Molecular recognition of a DUF2691 family protein by a helical minibinder

A site built largely from loops and strands presents a binder with mixed chemistry. Here aromatic rings, charged side chains and exposed backbone lie close together, and any polar group that gives up its water on binding needs a new partner in return. The target is a DUF2691 family protein from Bacillales, possibly a single domain of it, and the binder has 82 residues.

Target sequence: MKINSKMKKFLDEIVDKEKQSEIKINFNTAKNIIFPEFFEWEGCVLLRQDSNDNMPSQFSPNQFIPDRTAFEADYNHVHLNDFFSENSSPFQVFMLATKIIEVWAATLYKQFNPNKRFILILSFDDEEAVLRFYTVRENESPWLDTSSIESYVDGLMVIEV

Starting binder sequence: MRESLEEKALLQKLEHMFRENLNLSDEDIEFLAYQIVKYSRENGLSEEEVVSIFKRVARKYGGDGLNYEEILEKVKEIMEEQ

Structure prediction before any mutation:
Amino acid sequence: MKINSKMKKFLDEIVDKEKQSEIKINFNTAKNIIFPEFFEWEGCVLLRQDSNDNMPSQFSPNQFIPDRTAFEADYNHVHLNDFFSENSSPFQVFMLATKIIEVWAATLYKQFNPNKRFILILSFDDEEAVLRFYTVRENESPWLDTSSIESYVDGLMVIEV
Amino acid sequence: MRESLEEKALLQKLEHMFRENLNLSDEDIEFLAYQIVKYSRENGLSEEEVVSIFKRVARKYGGDGLNYEEILEKVKEIMEEQ
């Protein structure tokens, strides 16, 4: 696990928040994110989403999404705040996101190890928690340069499985 | 320059376009405009902030390409419809 300085501050804040209040989570509205399903399509690994029924039969790179790595990073991103009740604060969603990324990592590992490796990224900016992942491919550029994550204004957490 | 990861995700798509010096079809222009509007909505951005992002792209990648103004006009049009 690799984190930038901003993410370290958010993680330290979790300890304080746990001491001060209980977190209320409504799993009924977020079950498909908490218990993710992953499937293979055209050499990509994708998160099962309600919109999957419209997948084309073939992956076709274009000028904006030039390879499978970029496609996965775009397709597999989720704004976690969209899936939790209006009673959850942005920081409560972030606290849950730190557990969700571990579940996603473990699920991908169990399903695809040793044939595929993945990068998972959690970002948080005080308002939005965003989770995404992509497959590591030696013949393609990584979507995120993990050696320079300190350059971002948001908190970043990177997990490789 | 300091950016968010979601801003990077948008800029990476635009960077590829400008780096490859591509001619954009009307379909490409519409795709980019929707991506920019989607980013704006996911991040709660105003029209002024969206225009600022476009100016940053133009400055960073030499984006005085043929379709720059068309993309910006389409973005504004989509945002006004909603």

Every structure and outcome below is computed, and none comes from an assay. Each step is compared with the parent sequence, the best design up to that point.

1. Together, R2L and L5Q are predicted to weaken binding. In the parent's opening loop, Arg2 hydrogen-bonds to the backbone of target Ser151 and Tyr152. Leu5, in the binder's first helix, nestles among target Ser123, Trp143, Tyr152 and Leu156. The variant has no reliable pose, but removing a hydrogen-bond donor and placing an amide in a largely nonpolar pocket are both plausible costs. The parent stays.

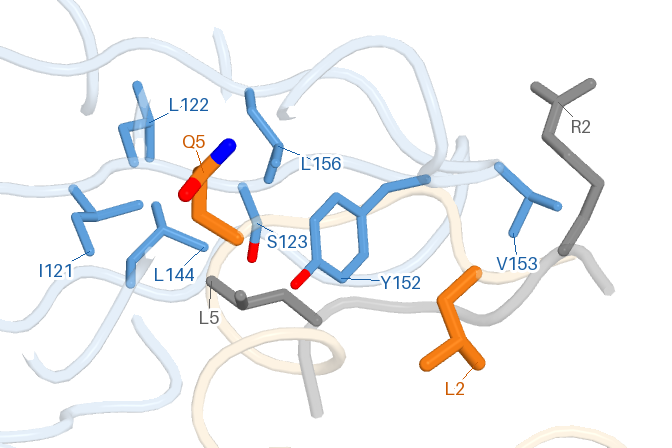
R2L and L5Q laid onto the parent's pose near target Tyr152, Val153 and Leu156, with old side chains gray, new ones orange and target residues blue. Throughout, dashed lines are the polar contacts of just the one model drawn; the description keeps to bonds found in a majority of the models.

2. Swapped into the parent sequence, E3L and L22F greatly boost predicted binding. Both lie in binder loops. Position 3 keeps its backbone hydrogen bond to target Val153 but leaves Tyr152, and position 22 loses its contact with target Gln63. Neither new side chain explains the gain directly. It may come from a better-seated first helix, since binder Lys8 now reaches target Trp143, while binder His16 meets target Ile65 and hydrogen-bonds to the Asn62 backbone. Both mutations are carried forward.

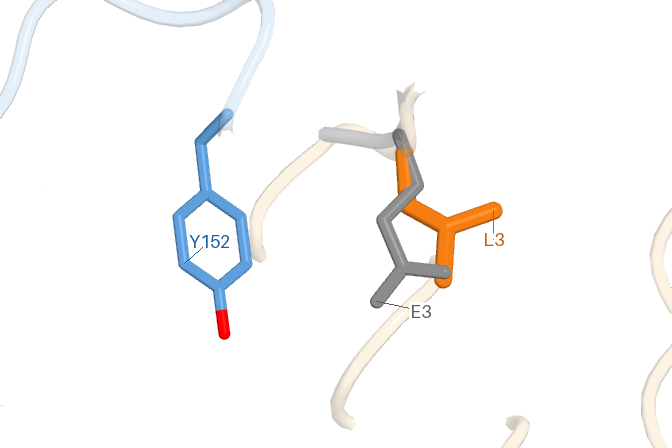
E3L beside target Tyr152.

3. L5I with M17H leaves predicted affinity about the same. Binder Ile5 retains the leucine's contacts and adds target Tyr152 and Asp154, so the pocket seems to accept either isomer. Farther along the first helix, His17 preserves the methionine's contacts with target Gln63 and Phe64 and adds a hydrogen bond to Gln63. That bond may only repay the cost of removing water from the imidazole. Neither mutation is kept.

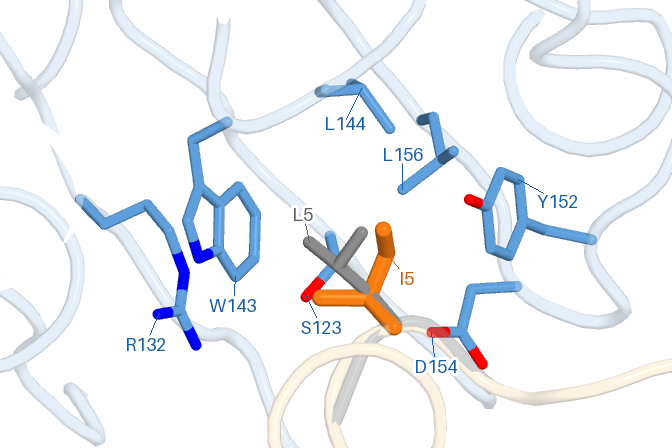
L5I among target Ser123, Trp143, Tyr152 and Leu156.

4. Incorporating L3M and Q12I is expected to reduce affinity. Binder position 3 makes the same backbone bond as before. In the first helix, Ile12 rests against target Trp143 but cannot supply the hydrogen bond that Gln12 makes, and binder Lys8 loses hold of target Trp143 and Leu144. The missing polar contact is a reasonable suspect, although a contribution from L3M cannot be excluded. The parent stands.

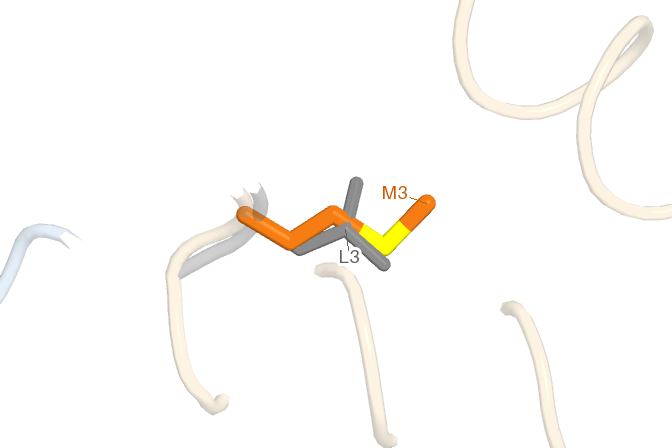
L3M, with no target residue near enough to be drawn.

5. In the modelled complex, the L5Y and K13V variant binds far less favorably than the parent and finds no dependable pose. Tyrosine may be too bulky for the pocket that binder Leu5 occupies. Valine, a poor helix former, also removes the charge with which binder Lys13, lying against target Phe64, forms a salt bridge to Asp74. Either could account for the loss, and both are dropped.

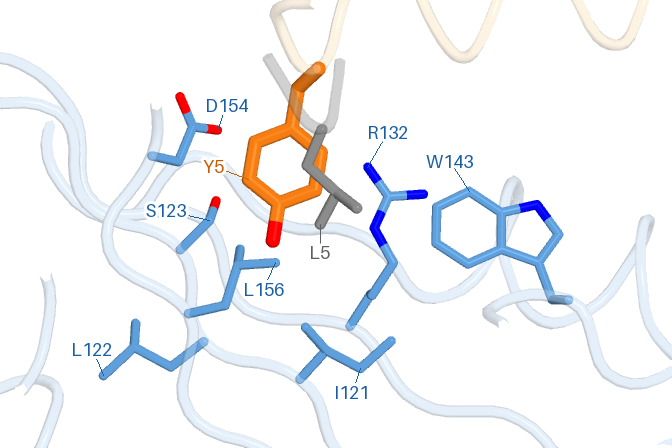
L5Y laid onto the parent's pose near target Ile121, Ser123, Trp143 and Leu156.

6. Pairing L5I with K8F makes the binder no stronger or weaker, as far as the prediction can tell. Ile5 again fills the pocket. One helical turn away, Phe8 touches target Trp143, Leu144 and Tyr152, as the lysine does, but gives up the hydrogen bond to the Trp143 backbone. Position 8 appears to need little more than a nonpolar surface, which a ring or a lysine's methylene groups can provide. The parent is retained.

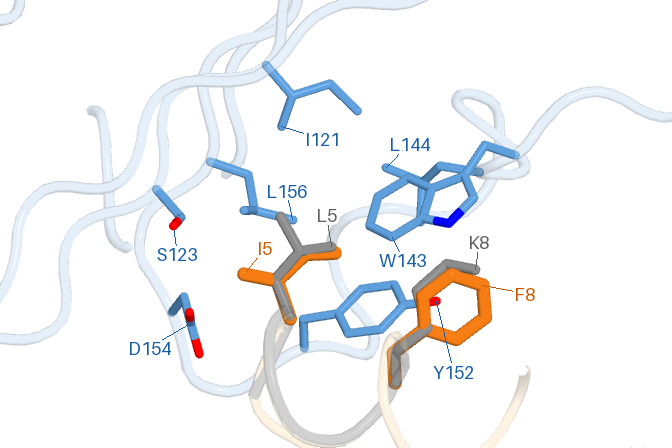
L5I and K8F beside target Trp143, Leu144, Tyr152 and Leu156.

7. The combination of Q12K and M17H does not appreciably alter predicted binding. Binder Lys12 lies along target Trp143 and hydrogen-bonds to its backbone, while His17 again bonds to target Gln63. Binder Lys8 loses the same contacts as in step 4, here without a net penalty. This suggests that a hydrogen bond from position 12 matters more than those contacts do. Neither mutation is adopted here.

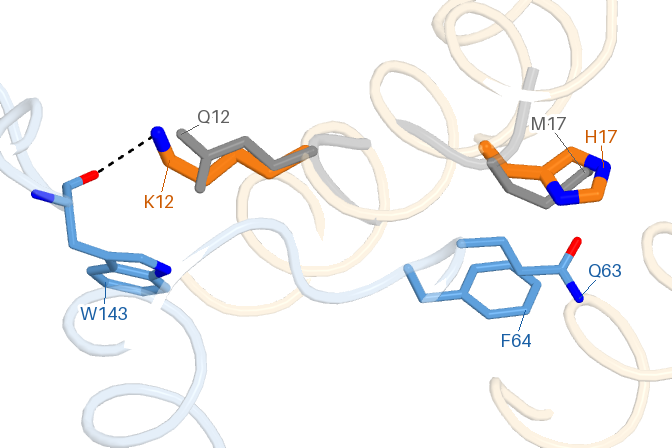
M17H and Q12K with target Gln63, Phe64 and Trp143.

8. R2E and K13H sharply lower computed affinity. Binder Glu2 still touches target Val153 but loses the arginine's hydrogen bonds to the backbone of Glu150, Ser151 and Tyr152, as expected when an acceptor replaces a donor. Binder His13 bonds to the backbone of target Phe64 but forfeits the salt bridge to Asp74. The pose shifts, and new contacts around Phe64 evidently fail to compensate. With two positive charges removed at once, their shares of the loss are unknown. The variant is discarded.

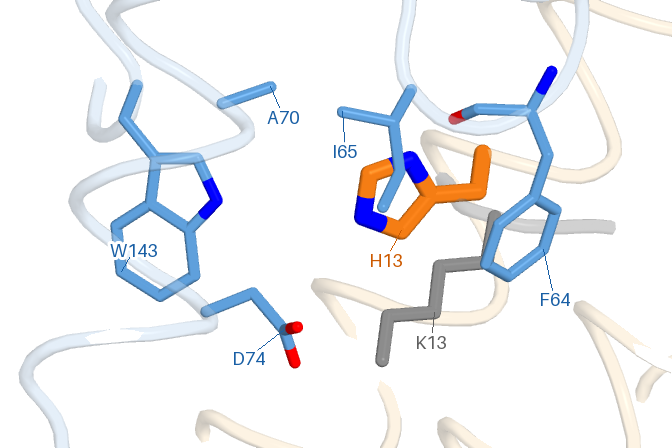
K13H near target Phe64, Ile65 and Asp74.

9. Introducing L5M and H16R is predicted to reduce affinity greatly, and no trustworthy pose emerges. Methionine is nonpolar, but longer and more flexible than binder Leu5. In the parent, binder His16 fits against the target loop from Gln63 to Pro66 and hydrogen-bonds to the Asn62 backbone, a compact arrangement that arginine may be unable to reproduce. The two effects cannot be separated, and the parent stays.

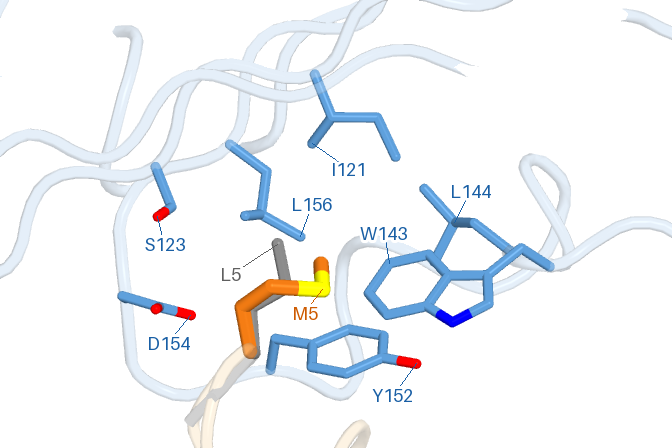
L5M among target Ile121, Trp143, Tyr152 and Leu156.

10. The E6L and K55E variant binds more favorably than the parent in the model. In the first helix, position 6 trades a salt bridge with target Arg132 for contact with His79. An exposed ion pair often yields little in water, so nonpolar contact may be worth more. In the third helix, position 55 loses steady contact with target Phe64, while Leu32 and Gln35 of the binder's second helix move against that ring. Neither mutation can be credited alone, and both enter the parent sequence.

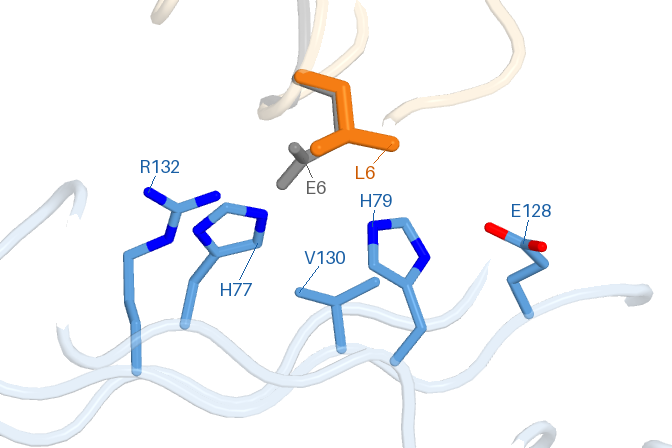
E6L near target His79, Val130 and Arg132.

11. M17H with E20V makes predicted binding much worse, leaving the pose unresolved. Binder Met17 touches target Phe64 in the parent, whereas Glu20 has no lasting contact with the target. Because M17H is tolerated in steps 3 and 7, suspicion falls on Val20, whose branched side chain could destabilize the first helix. The parent has since changed, however, so this inference is tentative. Both are set aside.

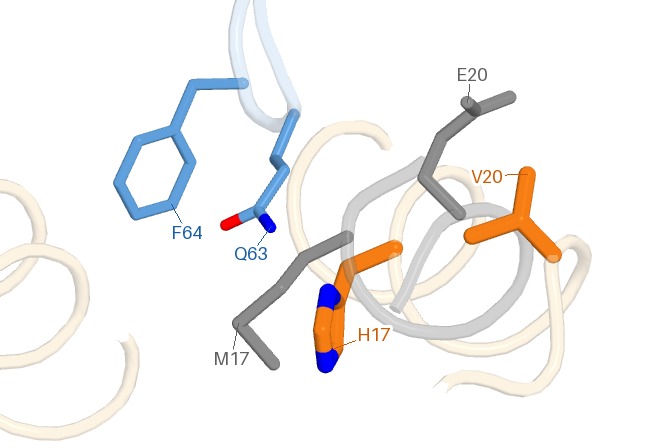
M17H and E20V beside target Gln63 and Phe64.

12. Placed in the parent sequence, Q35G and I36V impair modelled binding. Both shorten second-helix side chains that meet target Phe64. Val36 still reaches the ring, but Gly35 only grazes it, and glycine also tends to loosen a helix. Binder Lys8 and His16 lose contacts with target Trp143 and Ile65, respectively. Thinner cover around Phe64 may be responsible, and neither mutation is kept.

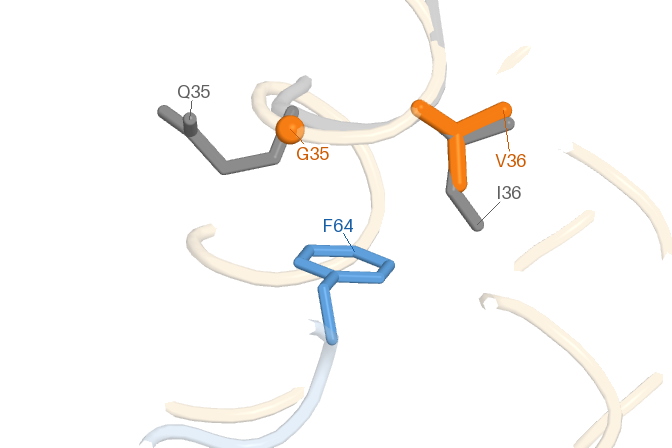
I36V and Q35G next to target Phe64.

13. Q12K and G62A raise predicted affinity. Binder Lys12 keeps a hydrogen bond to the backbone of target Trp143 and replaces the glutamine's second bond with nonpolar contact. Binder Leu6, Lys13 and Met17 gain contact with target Val130, Asp74 and Gln63, respectively, although Lys8 leaves Trp143. Binder Ala62 has no steady target contact, but might stiffen its loop. Since Q12K brings no net gain with a different partner and parent in step 7, the credit remains with the pair. Both are carried forward.

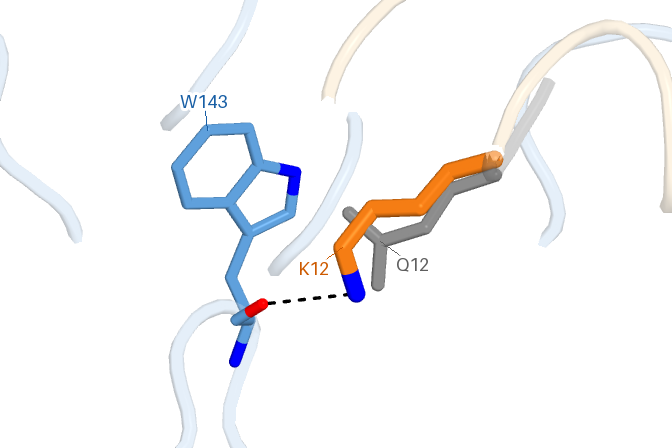
Q12K beside target Trp143.

14. Incorporating M17H and V51K lowers expected affinity. Binder His17 once more adds a hydrogen bond to target Gln63. In the third helix, Lys51 still touches target Phe64, but brings a charge to a nonpolar contact made by valine, which may be the cost. Binder Arg2 also loses its bond to the backbone of target Glu150. M17H has now appeared in four variants without an improvement, and the parent stands.

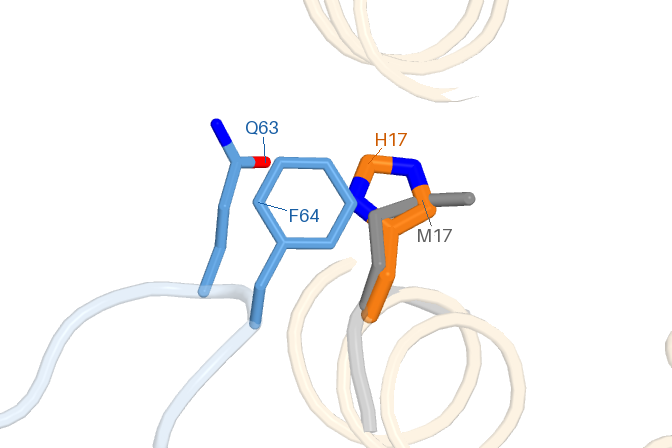
M17H against target Gln63 and Phe64.

15. With A9S and F54L, the binder is computed to bind about as favorably as the parent. Ser9 in the first helix touches target Trp143 just as alanine does, suggesting that either small residue fits. Leu54 in the third helix makes fuller contact with target Phe64 than the phenylalanine does, without a net benefit. Neither is adopted.

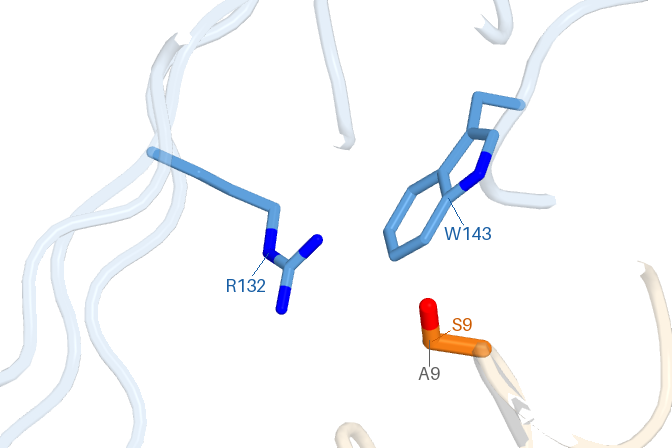
A9S near target Arg132 and Trp143.

The best design is the product of step 13, carrying E3L, E6L, Q12K, L22F, K55E and G62A. It is predicted to bind far better than the starting design, with a confidently modelled interface. In this complex binder Glu55 does touch target Phe64, and binder Glu47 lies near the like-charged target Asp74, a possible remaining liability.

Final binder sequence: MRLSLLEKALLKKLEHMFRENFNLSDEDIEFLAYQIVKYSRENGLSEEEVVSIFERVARKYAGDGLNYEEILEKVKEIMEEQ

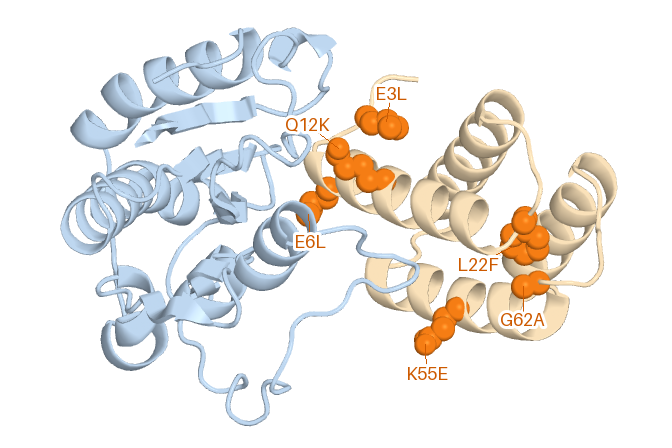
The final complex, with the target pale blue, the binder pale orange and the side chains that differ from the start as orange spheres.

The predictions favor a binder whose first helix spans target Trp143 and Phe64, with the caution that every mutation is tested in a pair. At the Trp143 end, they favor arginine at binder position 2 to donate hydrogen bonds to the target backbone, a backbone bond from position 3 to target Val153, and leucine or isoleucine in the pocket at position 5. Leucine suits position 6, lysine or phenylalanine position 8, and a small residue position 9, while position 12 does best with a long donor such as lysine. At the other end, they favor binder Lys13 paired with target Asp74, binder His16 and Met17 against the loop bearing target Gln63 and Phe64, and nonpolar cover for that ring from the other helices.

The changes to avoid, each seen in variants predicted to bind worse, are loss of the positive charge at binder position 2 or 13, glutamine, tyrosine or methionine at 5, isoleucine at 12, arginine at 16, valine at 20, shortening of 35 and 36 together, and lysine at 51.